# Substitutions in an antibody Fv against ribosomal protein uL24

The target was bacterial large ribosomal subunit protein uL24: MHVRKGDKVLVGTGDDKGKKGKVLKVLPGKGRALVEGVNFVKRHTRPNRTNPQGGIVEKEAPLNASNLRVVCPGCGEAKGFRRSRDDEGRLKRVCRSCGESF

Starting Fv, numbered sequentially along each chain: VH: EVQLLESGGGLVQPGGSLRLSCAASGFTSDDNPMSWVRQAPGKGLEWVSAISGSGRGTYYADSVKGRFTISRDNSKNTLYLQMNSLRAEDTAVYYCAKRGDTGDPLAFWGQGTLVTVSS VL: DIVMTQSPDSLAVSLGERATINCKSSQSLFDSFLDVNQLAWYQQKPGQPPKLLIYWAYRRASGVPDRFSGSGSGTDFTLTISSLQAEDVAVYYCQQYFSYPWTFGQGTKVEIK

This is the structural model for those sequences.
């Protein structure tokens, strides 16, 4: 997948179109990701340590990674990236807007 | 709530320098790109410069490139515009502006600070 | 650089009537990832900073009355004020934010006839 846990991403569709958030979790087998502050749904929850009353809570639901574009941590643009290898052969992402590796 | 307040404007002779500041509050600076936009008296709006949230991405209009430097200090939530080699055509009200959260371009604006370049 | 051209330069409209402002860009403003045009409209009243009215060519910013609407795509865009009110007397600017440097149209002054 083109997104990783910890990436800042721009949402390209749905009710959250244009919002940015941090990737909390990647679900590679499903091609989906959880993004902080994006795609909230209401869930009925049973009592537990963090919510002993139970009831309805809002939490992020997974969304399709094809609807996400990585925001460059250097320049802040979401213009896509290319892949290249550094001097140690490690795969790096290179911002198409500013050319920085991340 | 987002608040932006420009300062540092004034009267300066051609060839002089001036540094504008924009005090910002109500958002986390390091996640938020910012811009300077100017308006000469009786004229239209001109976008001048932008800076990324990190401060590493900088962009300029051709009319100011090489003379103006945009910067920010995220620990102080402050945006700067260093203006060198000022010309009469740089006379304008200078606005500090910020994007909104949903892809909107310049959703928040300061009140502006006047720069006058005159002999 | 993308050149933004507004028409007309000034417009006089009777209270309650429709005002229409056109904006043309020298290049397409369409962003295929967001599936929108990166075009905004601003209102500026005398002695005030500009106020964002419309973004994505059609989406009203928060708190903007529904008499303001935007339309168009690609290179041709329109701002419509469906029933002009006295407080709508202002200068209106279009702006592209598709690519740096960002550029504004020259402005359109709207007055009451």
């Amino acid at each position: 997948m083109h997104v990783r846990k910890g990436d800042k991403v721009l949402v390209g569709t749905g009710d959250d179109k244009g919002k940015k958030g941090k990737v909390l979790k990647v679900l590679p087998g499903k091609g989906r990701a959880l993004v902080e502050g994006v795609n909230f749904v209401k869930r009925h929850t049973r009592p537990n340590r963090t919510n002993p009353q139970g009831g309805i809570v809002e939490k992020e639901a997974p969304l399709n990674a094809s609807n996400l574009r990585v925001v460059c941590p250097g320049c802040g643009e979401a213009k896509g990236f290319r892949r290249s290898r550094d001097d140690e052969g490690r795969l790096k992402r290179v911002c198409r807007s500013c050319g920085e590796s991340f | 709530e987002v608040q932006l307040l420009e300062s540092g404007g004034g009267l300066v002779q051609p060839g002089g320098s001036l540094r504008l500041s924009c005090a910002a509050s109500g958002f986390t600076s390091d996640d938020n790109p910012m811009s300077w936009v100017r308006q000469a008296p009786g004229k239209g709006l001109e976008w001048v410069s932008a800076i990324s949230g990190s401060g590493r991405g900088t962009y300029y209009a051709d009319s100011v490139k090489g003379r103006f430097t945009i910067s920010r200090d995220n620990s102080k939530n402050t945006l700067y515009l260093q203006m060198n080699s000022l010309r009469a055509e740089d006379t304008a009200v200078y606005y500090c502006a910020k994007r909104g959260d949903t892809g909107d371009p310049l959703a928040f604006w300061g009140q502006g600070t006047l720069v006058t370049v005159s002999s | 650089d993308i050149v933004m051209t507004q028409s007309p330069d000034s417009l006089a409209v009777s209270l309650g009537e429709r005002a229409t402002i056109n904006c043309k860009s020298s290049q397409s403003l369409f962003d295929s990832f967001l599936d929108v045009n990166q075009l905004a409209w601003y209102q500026q009243k005398p002695g005030q900073p500009p106020k964002l009215l419309i973004y994505w060519a059609y989406r009203r910013a928060s708190g903007v009355p529904d008499r303001f609407s935007g339309s168009g795509s690609g290179t041709d865009f329109t701002l419509t004020i469906s029933s002009l009110q006295a407080e709508d007397v202002a200068v209106y600017y279009c702006q592209q934010y598709f690519s740096y440097p960002w550029t504004f149209g020259q402005g359109t002054k709207v007055e009451i006839k």

All structures and binding changes were computed, not measured.

## Heavy S52Y, light L34F and light Y58L

Heavy Ser52 hydrogen-bonded to the target's Gly74 backbone and rested against Cys75. Light Leu34 contacted target Gly12 and made a backbone hydrogen bond with Lys17, which light Tyr58 grazed. The variant was predicted to bind far worse than its parent, the starting Fv. No reliable complex emerged, perhaps because the new rings crowded close contacts.

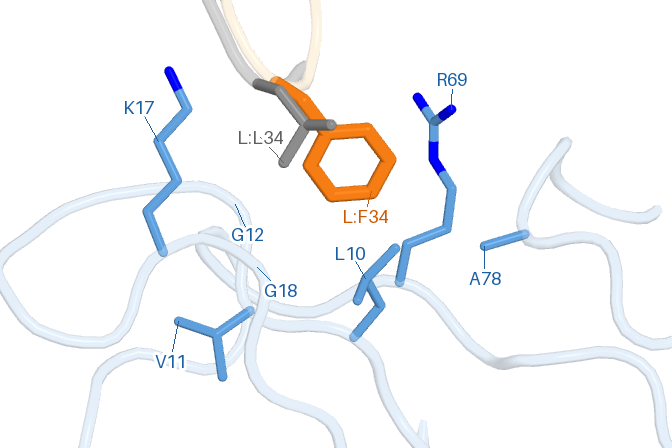
Light L34F near target Leu10, Gly12 and Lys17, with the old side chain gray, the new one orange and target residues blue. Each close-up shows one of several predicted models, with close polar atoms joined by dashes; the text goes by what most predictions agree on, which may be fewer bonds.

## Heavy G57V and light F98L

Heavy Gly57 (CDR-H2) barely reached target Gly74 and Cys75, and light Phe98 (CDR-L3) brushed target Lys79. Predicted binding increased, and this variant became the parent. Val57 nestled against target Cys75 and Cys98, while Leu98 remained peripheral. Added nonpolar contact with the cysteines was the likeliest explanation, although neither substitution was tested alone.

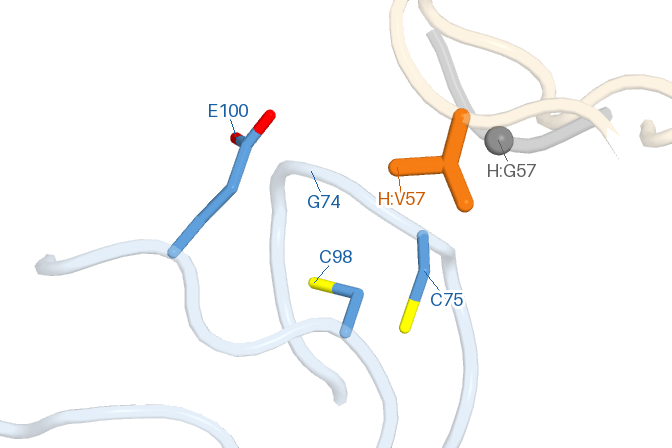
Heavy G57V beside target Gly74, Cys75, Cys98 and Glu100.

## Heavy N32D, heavy T102I and light L98F

Heavy Asn32 had no stable contact, heavy Thr102 grazed target Gly18, and light Leu98 grazed target Lys79. Modelled binding deteriorated. Asp32 skimmed target Lys8, Ile102 stayed marginal, and Phe98 made a backbone hydrogen bond with Lys79. Salt bridges also appeared from heavy Arg99 to target Glu77 and heavy Asp104 to target Lys20, so the contacts did not explain the decline.

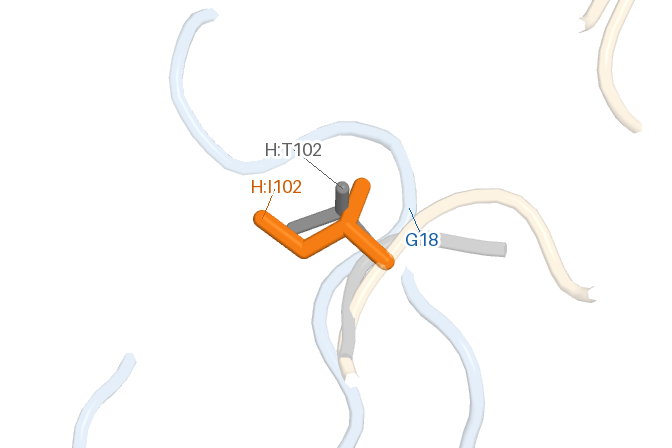
Heavy T102I beside target Gly18.

## Heavy S54N, light F33E and light Y100N

Heavy Ser54 hydrogen-bonded to the target's Gly74 backbone, and light Tyr100 brushed target Glu77. Light Phe33 (CDR-L1) lay across target Leu10, Val11, Gly12, Asn67, Leu68 and Arg69. Given these substitutions, the model expected greatly diminished binding and could not place the Fv confidently. Glutamate probably suited this largely nonpolar patch poorly, though the Ser54 replacement could also have mattered.

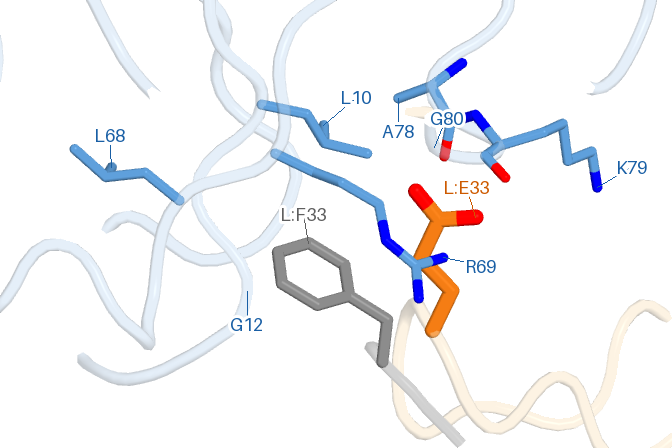
Light F33E laid onto the parent's pose, near target Leu10, Gly12, Leu68 and Arg69.

## Heavy S54G and light L34Q

Heavy Ser54 bonded to target Gly74, while light Leu34 leaned on target Leu10 and Lys17 and kept its backbone bond with the latter. The pair was a large predicted downgrade, with no dependable binding mode. Glycine removed a hydroxyl and glutamine made a greasy contact polar; either might have sufficed.

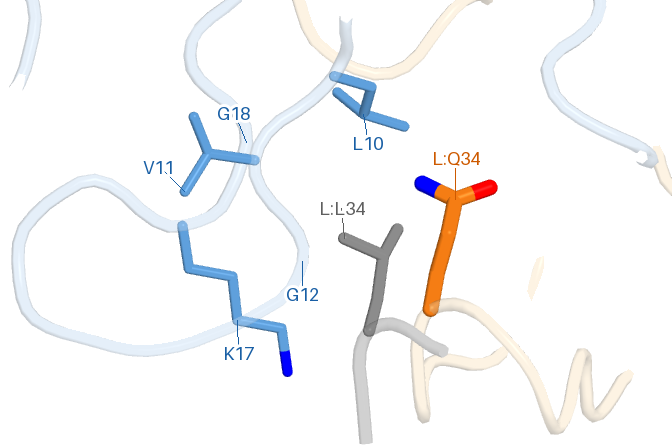
Light L34Q near target Leu10, Gly12 and Lys17.

## Light F33V and light W56F

Light Phe33 covered the target's Leu10–Arg69 patch, and light Trp56 (CDR-L2) lay against target Lys17 and Gly18. In prediction, the variant fell far short of the parent, and its placement was uncertain. Both replacements were hydrophobic but smaller, suggesting that size or shape mattered at one or both sites.

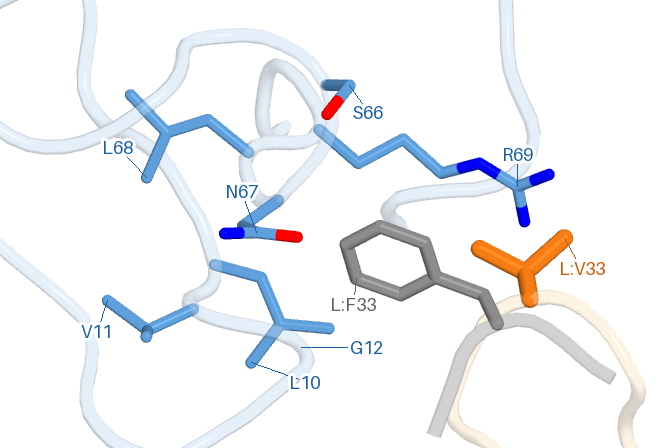
Light F33V laid onto the parent's pose, near target Leu10, Val11, Asn67 and Arg69.

## Heavy S54Y and light F33Y

These substitutions altered heavy Ser54's bond to target Gly74 and light Phe33's contact with the same patch. The computed change was a large decrease in binding, leaving no credible pose. Tyrosine may have been too bulky at heavy 54, or its hydroxyl poorly accommodated at light 33.

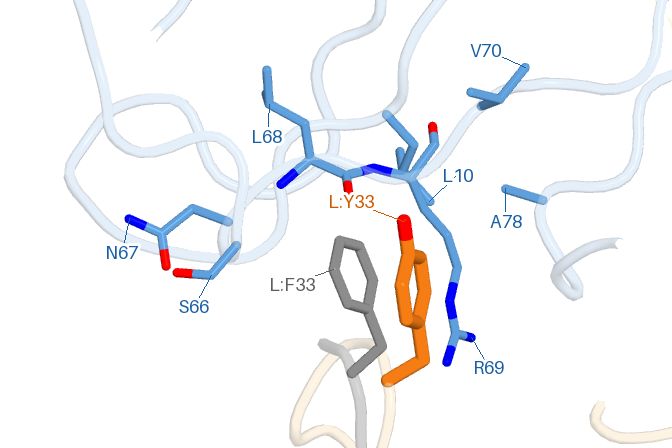
Light F33Y laid onto the parent's pose, near target Leu10, Asn67, Leu68 and Arg69.

## Heavy S52G and heavy T102D

Heavy Ser52 engaged target Gly74 and Cys75, whereas heavy Thr102 just reached target Gly18. Binding was predicted to weaken. Gly52 lost the hydrogen bond and hardly touched either partner, and Asp102 only skimmed target Gly18 and Lys19. Losing the serine plausibly outweighed new packing by heavy Asp31 and Val57.

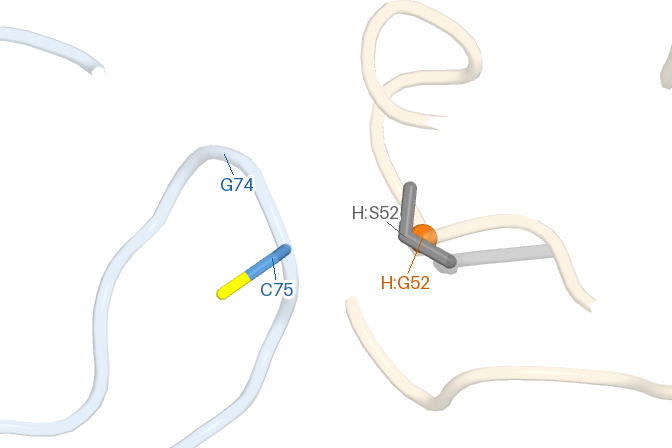
Heavy S52G beside target Gly74 and Cys75.

## Heavy S54Y and light Y100I

Heavy Ser54 bonded to target Gly74, and light Tyr100 grazed target Glu77. Here the model expected much poorer binding and found no convincing complex. Every Ser54 replacement had now ended this way, suggesting a need for a small hydrogen-bond donor, although each had accompanied other substitutions.

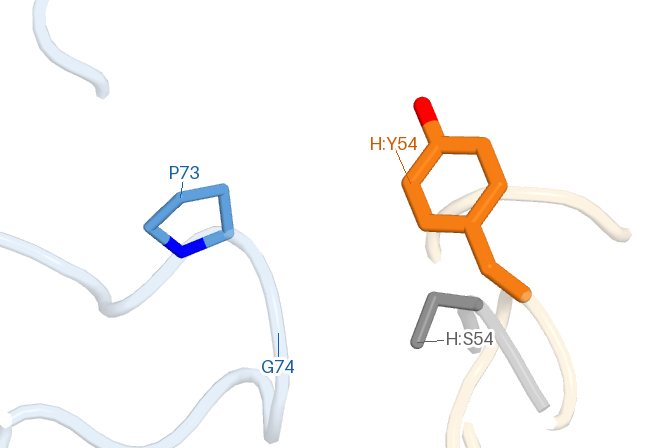
Heavy S54Y laid onto the parent's pose, beside target Pro73 and Gly74.

## Heavy D101P, heavy T102V and light N37S

Heavy Asp101 and Thr102 (CDR-H3) lightly touched target Gly18; light Asn37 had no lasting contact. The combination was a predicted upgrade and became the parent. Pro101 brushed target Gly18, Val102 brushed Gly18 and Lys19, and Ser37 stayed clear. Such faint contacts explained little, though proline may have stiffened the loop favorably.

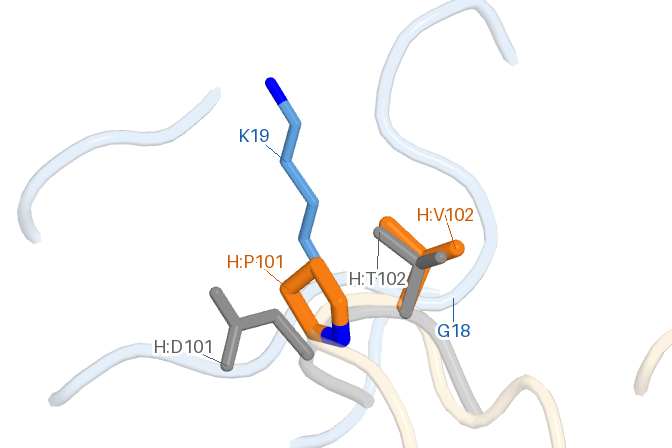
Heavy D101P and T102V beside target Gly18 and Lys19.

## Heavy D31N, light L34K and light V36T

Heavy Asp31 (CDR-H1) formed a salt bridge with target Lys8. Light Leu34 packed against and backbone-bonded to target Lys17, which light Val36 grazed. Predicted binding lagged far behind the parent's, without a trustworthy pose. Removing an acid and adding a lysine probably clashed with this lysine-rich surface.

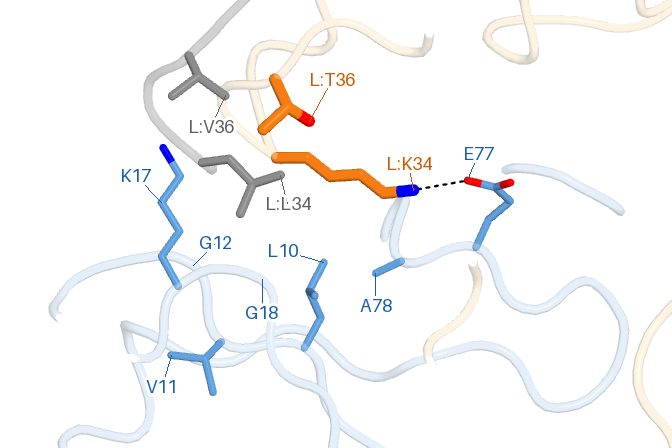
Light L34K and V36T near target Leu10, Gly12 and Lys17.

## Light R59T and light W102F

Neither light Arg59 nor light Trp102 touched the target consistently. Computed binding was essentially unchanged, and the parent was retained. Both replacements also stayed off the target, which presumably explained the tolerance, although the heavy Arg99 bridge to target Glu77 appeared.

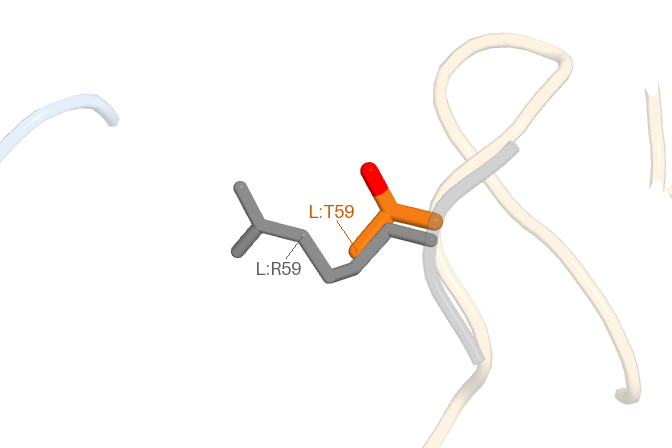
Light R59T, with no target residue close enough to draw.

## Heavy D31E and light Y100F

Heavy Asp31 paired with target Lys8, and light Tyr100 skimmed target Glu77. Modelled binding worsened. Glu31 made a backbone hydrogen bond with Lys8 instead of the salt bridge, Phe100 remained marginal, and heavy Arg56 lost a bond to the target's Pro73 backbone. The heavy Arg99 and Asp104 bridges formed but apparently did not compensate; glutamate's extra length may have misplaced the charge.

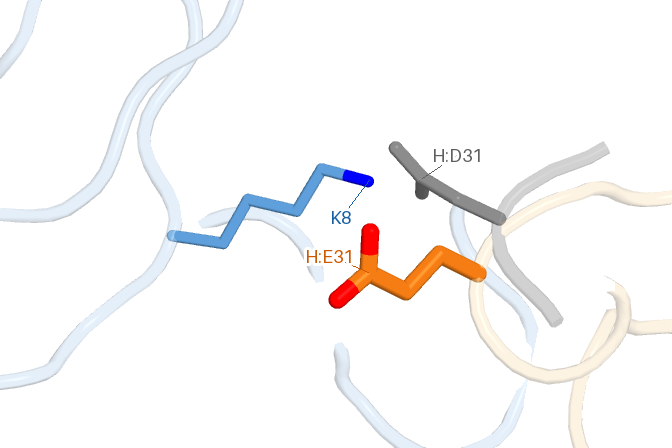
Heavy D31E beside target Lys8.

## Heavy D31Y, light D35S and light L98Y

Heavy Asp31 bridged to target Lys8, light Asp35 grazed target Lys17, and light Leu98 made a backbone hydrogen bond with target Lys79. With these replaced, the model expected reduced binding. Tyr31 lost contact, Ser35 and Tyr98 preserved their predecessors' interactions, and the heavy Arg99 and Asp104 bridges recurred. Losing two acids near target lysines was a plausible cause.

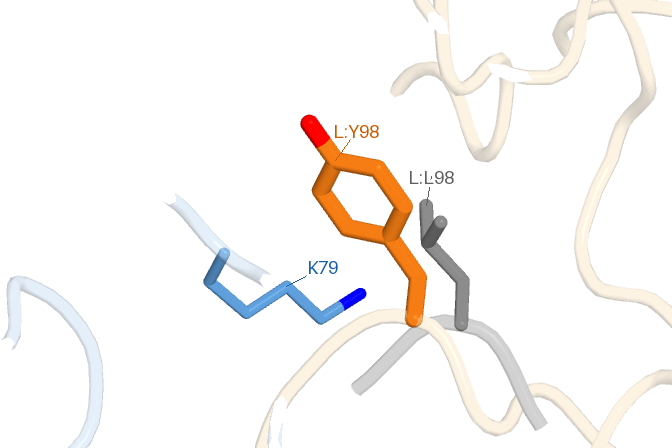
Light L98Y beside target Lys79.

## Heavy G100A and light W102F

Neither heavy Gly100 (CDR-H3) nor light Trp102 had a persistent target contact. The pair was a predicted improvement and was kept. Both new residues stayed off the target, but heavy Pro101 gained a backbone hydrogen bond with target Lys20, and the heavy Arg99 and Asp104 bridges formed. Light Leu34 stopped packing against target Lys17. Because W102F had been neutral alongside R59T, alanine was the likelier contributor, perhaps by restraining CDR-H3.

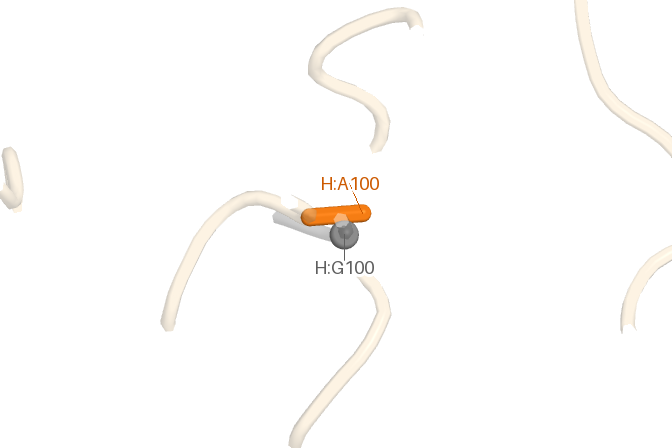
Heavy G100A, with no target residue close enough to draw.

## The resulting design and the target's preferences

This last variant was the best overall, with far better predicted binding than the starting Fv and a moderately confident interface. It carried heavy G57V, G100A, D101P and T102V, and light N37S, F98L and W102F.

Final sequence: VH: EVQLLESGGGLVQPGGSLRLSCAASGFTSDDNPMSWVRQAPGKGLEWVSAISGSGRVTYYADSVKGRFTISRDNSKNTLYLQMNSLRAEDTAVYYCAKRAPVGDPLAFWGQGTLVTVSS VL: DIVMTQSPDSLAVSLGERATINCKSSQSLFDSFLDVSQLAWYQQKPGQPPKLLIYWAYRRASGVPDRFSGSGSGTDFTLTISSLQAEDVAVYYCQQYLSYPFTFGQGTKVEIK

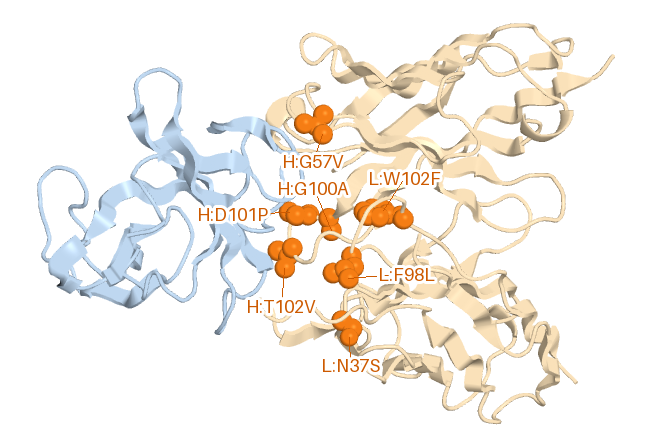
The final complex, with the target pale blue, the binder pale orange and side chains differing from the start as orange spheres.

No substitution was tested alone, so individual preferences were inferred. On the light chain, the predictions favored phenylalanine at 33 over the target's Leu10–Arg69 patch, leucine at 34 beside Leu10 and Lys17, and tryptophan at 56 against Lys17 and Gly18. Light 98 reached target Lys79 through a backbone bond open to several side chains.

On the heavy chain, they favored small hydroxyl residues at 52 and 54 for the target's Gly74 backbone, arginine at 56 for Pro73 and Glu100, and valine at 57 against Cys75 and Cys98. In CDR-H3, they favored Ala100, Pro101 and Val102, with the valine against target Gly18 and Lys19. Heavy Arg99 and Asp104 paired with target Glu77 and Lys20, although these bridges also occurred in variants predicted to be weaker. Aspartate was preferred at heavy 31, even though its bridge to target Lys8 was not among the final contacts.

The predictions argued against replacing either CDR-H2 serine, changing the size or polarity of light Phe33 or Leu34, shrinking light Trp56, and making the binder more positive near the target's lysines.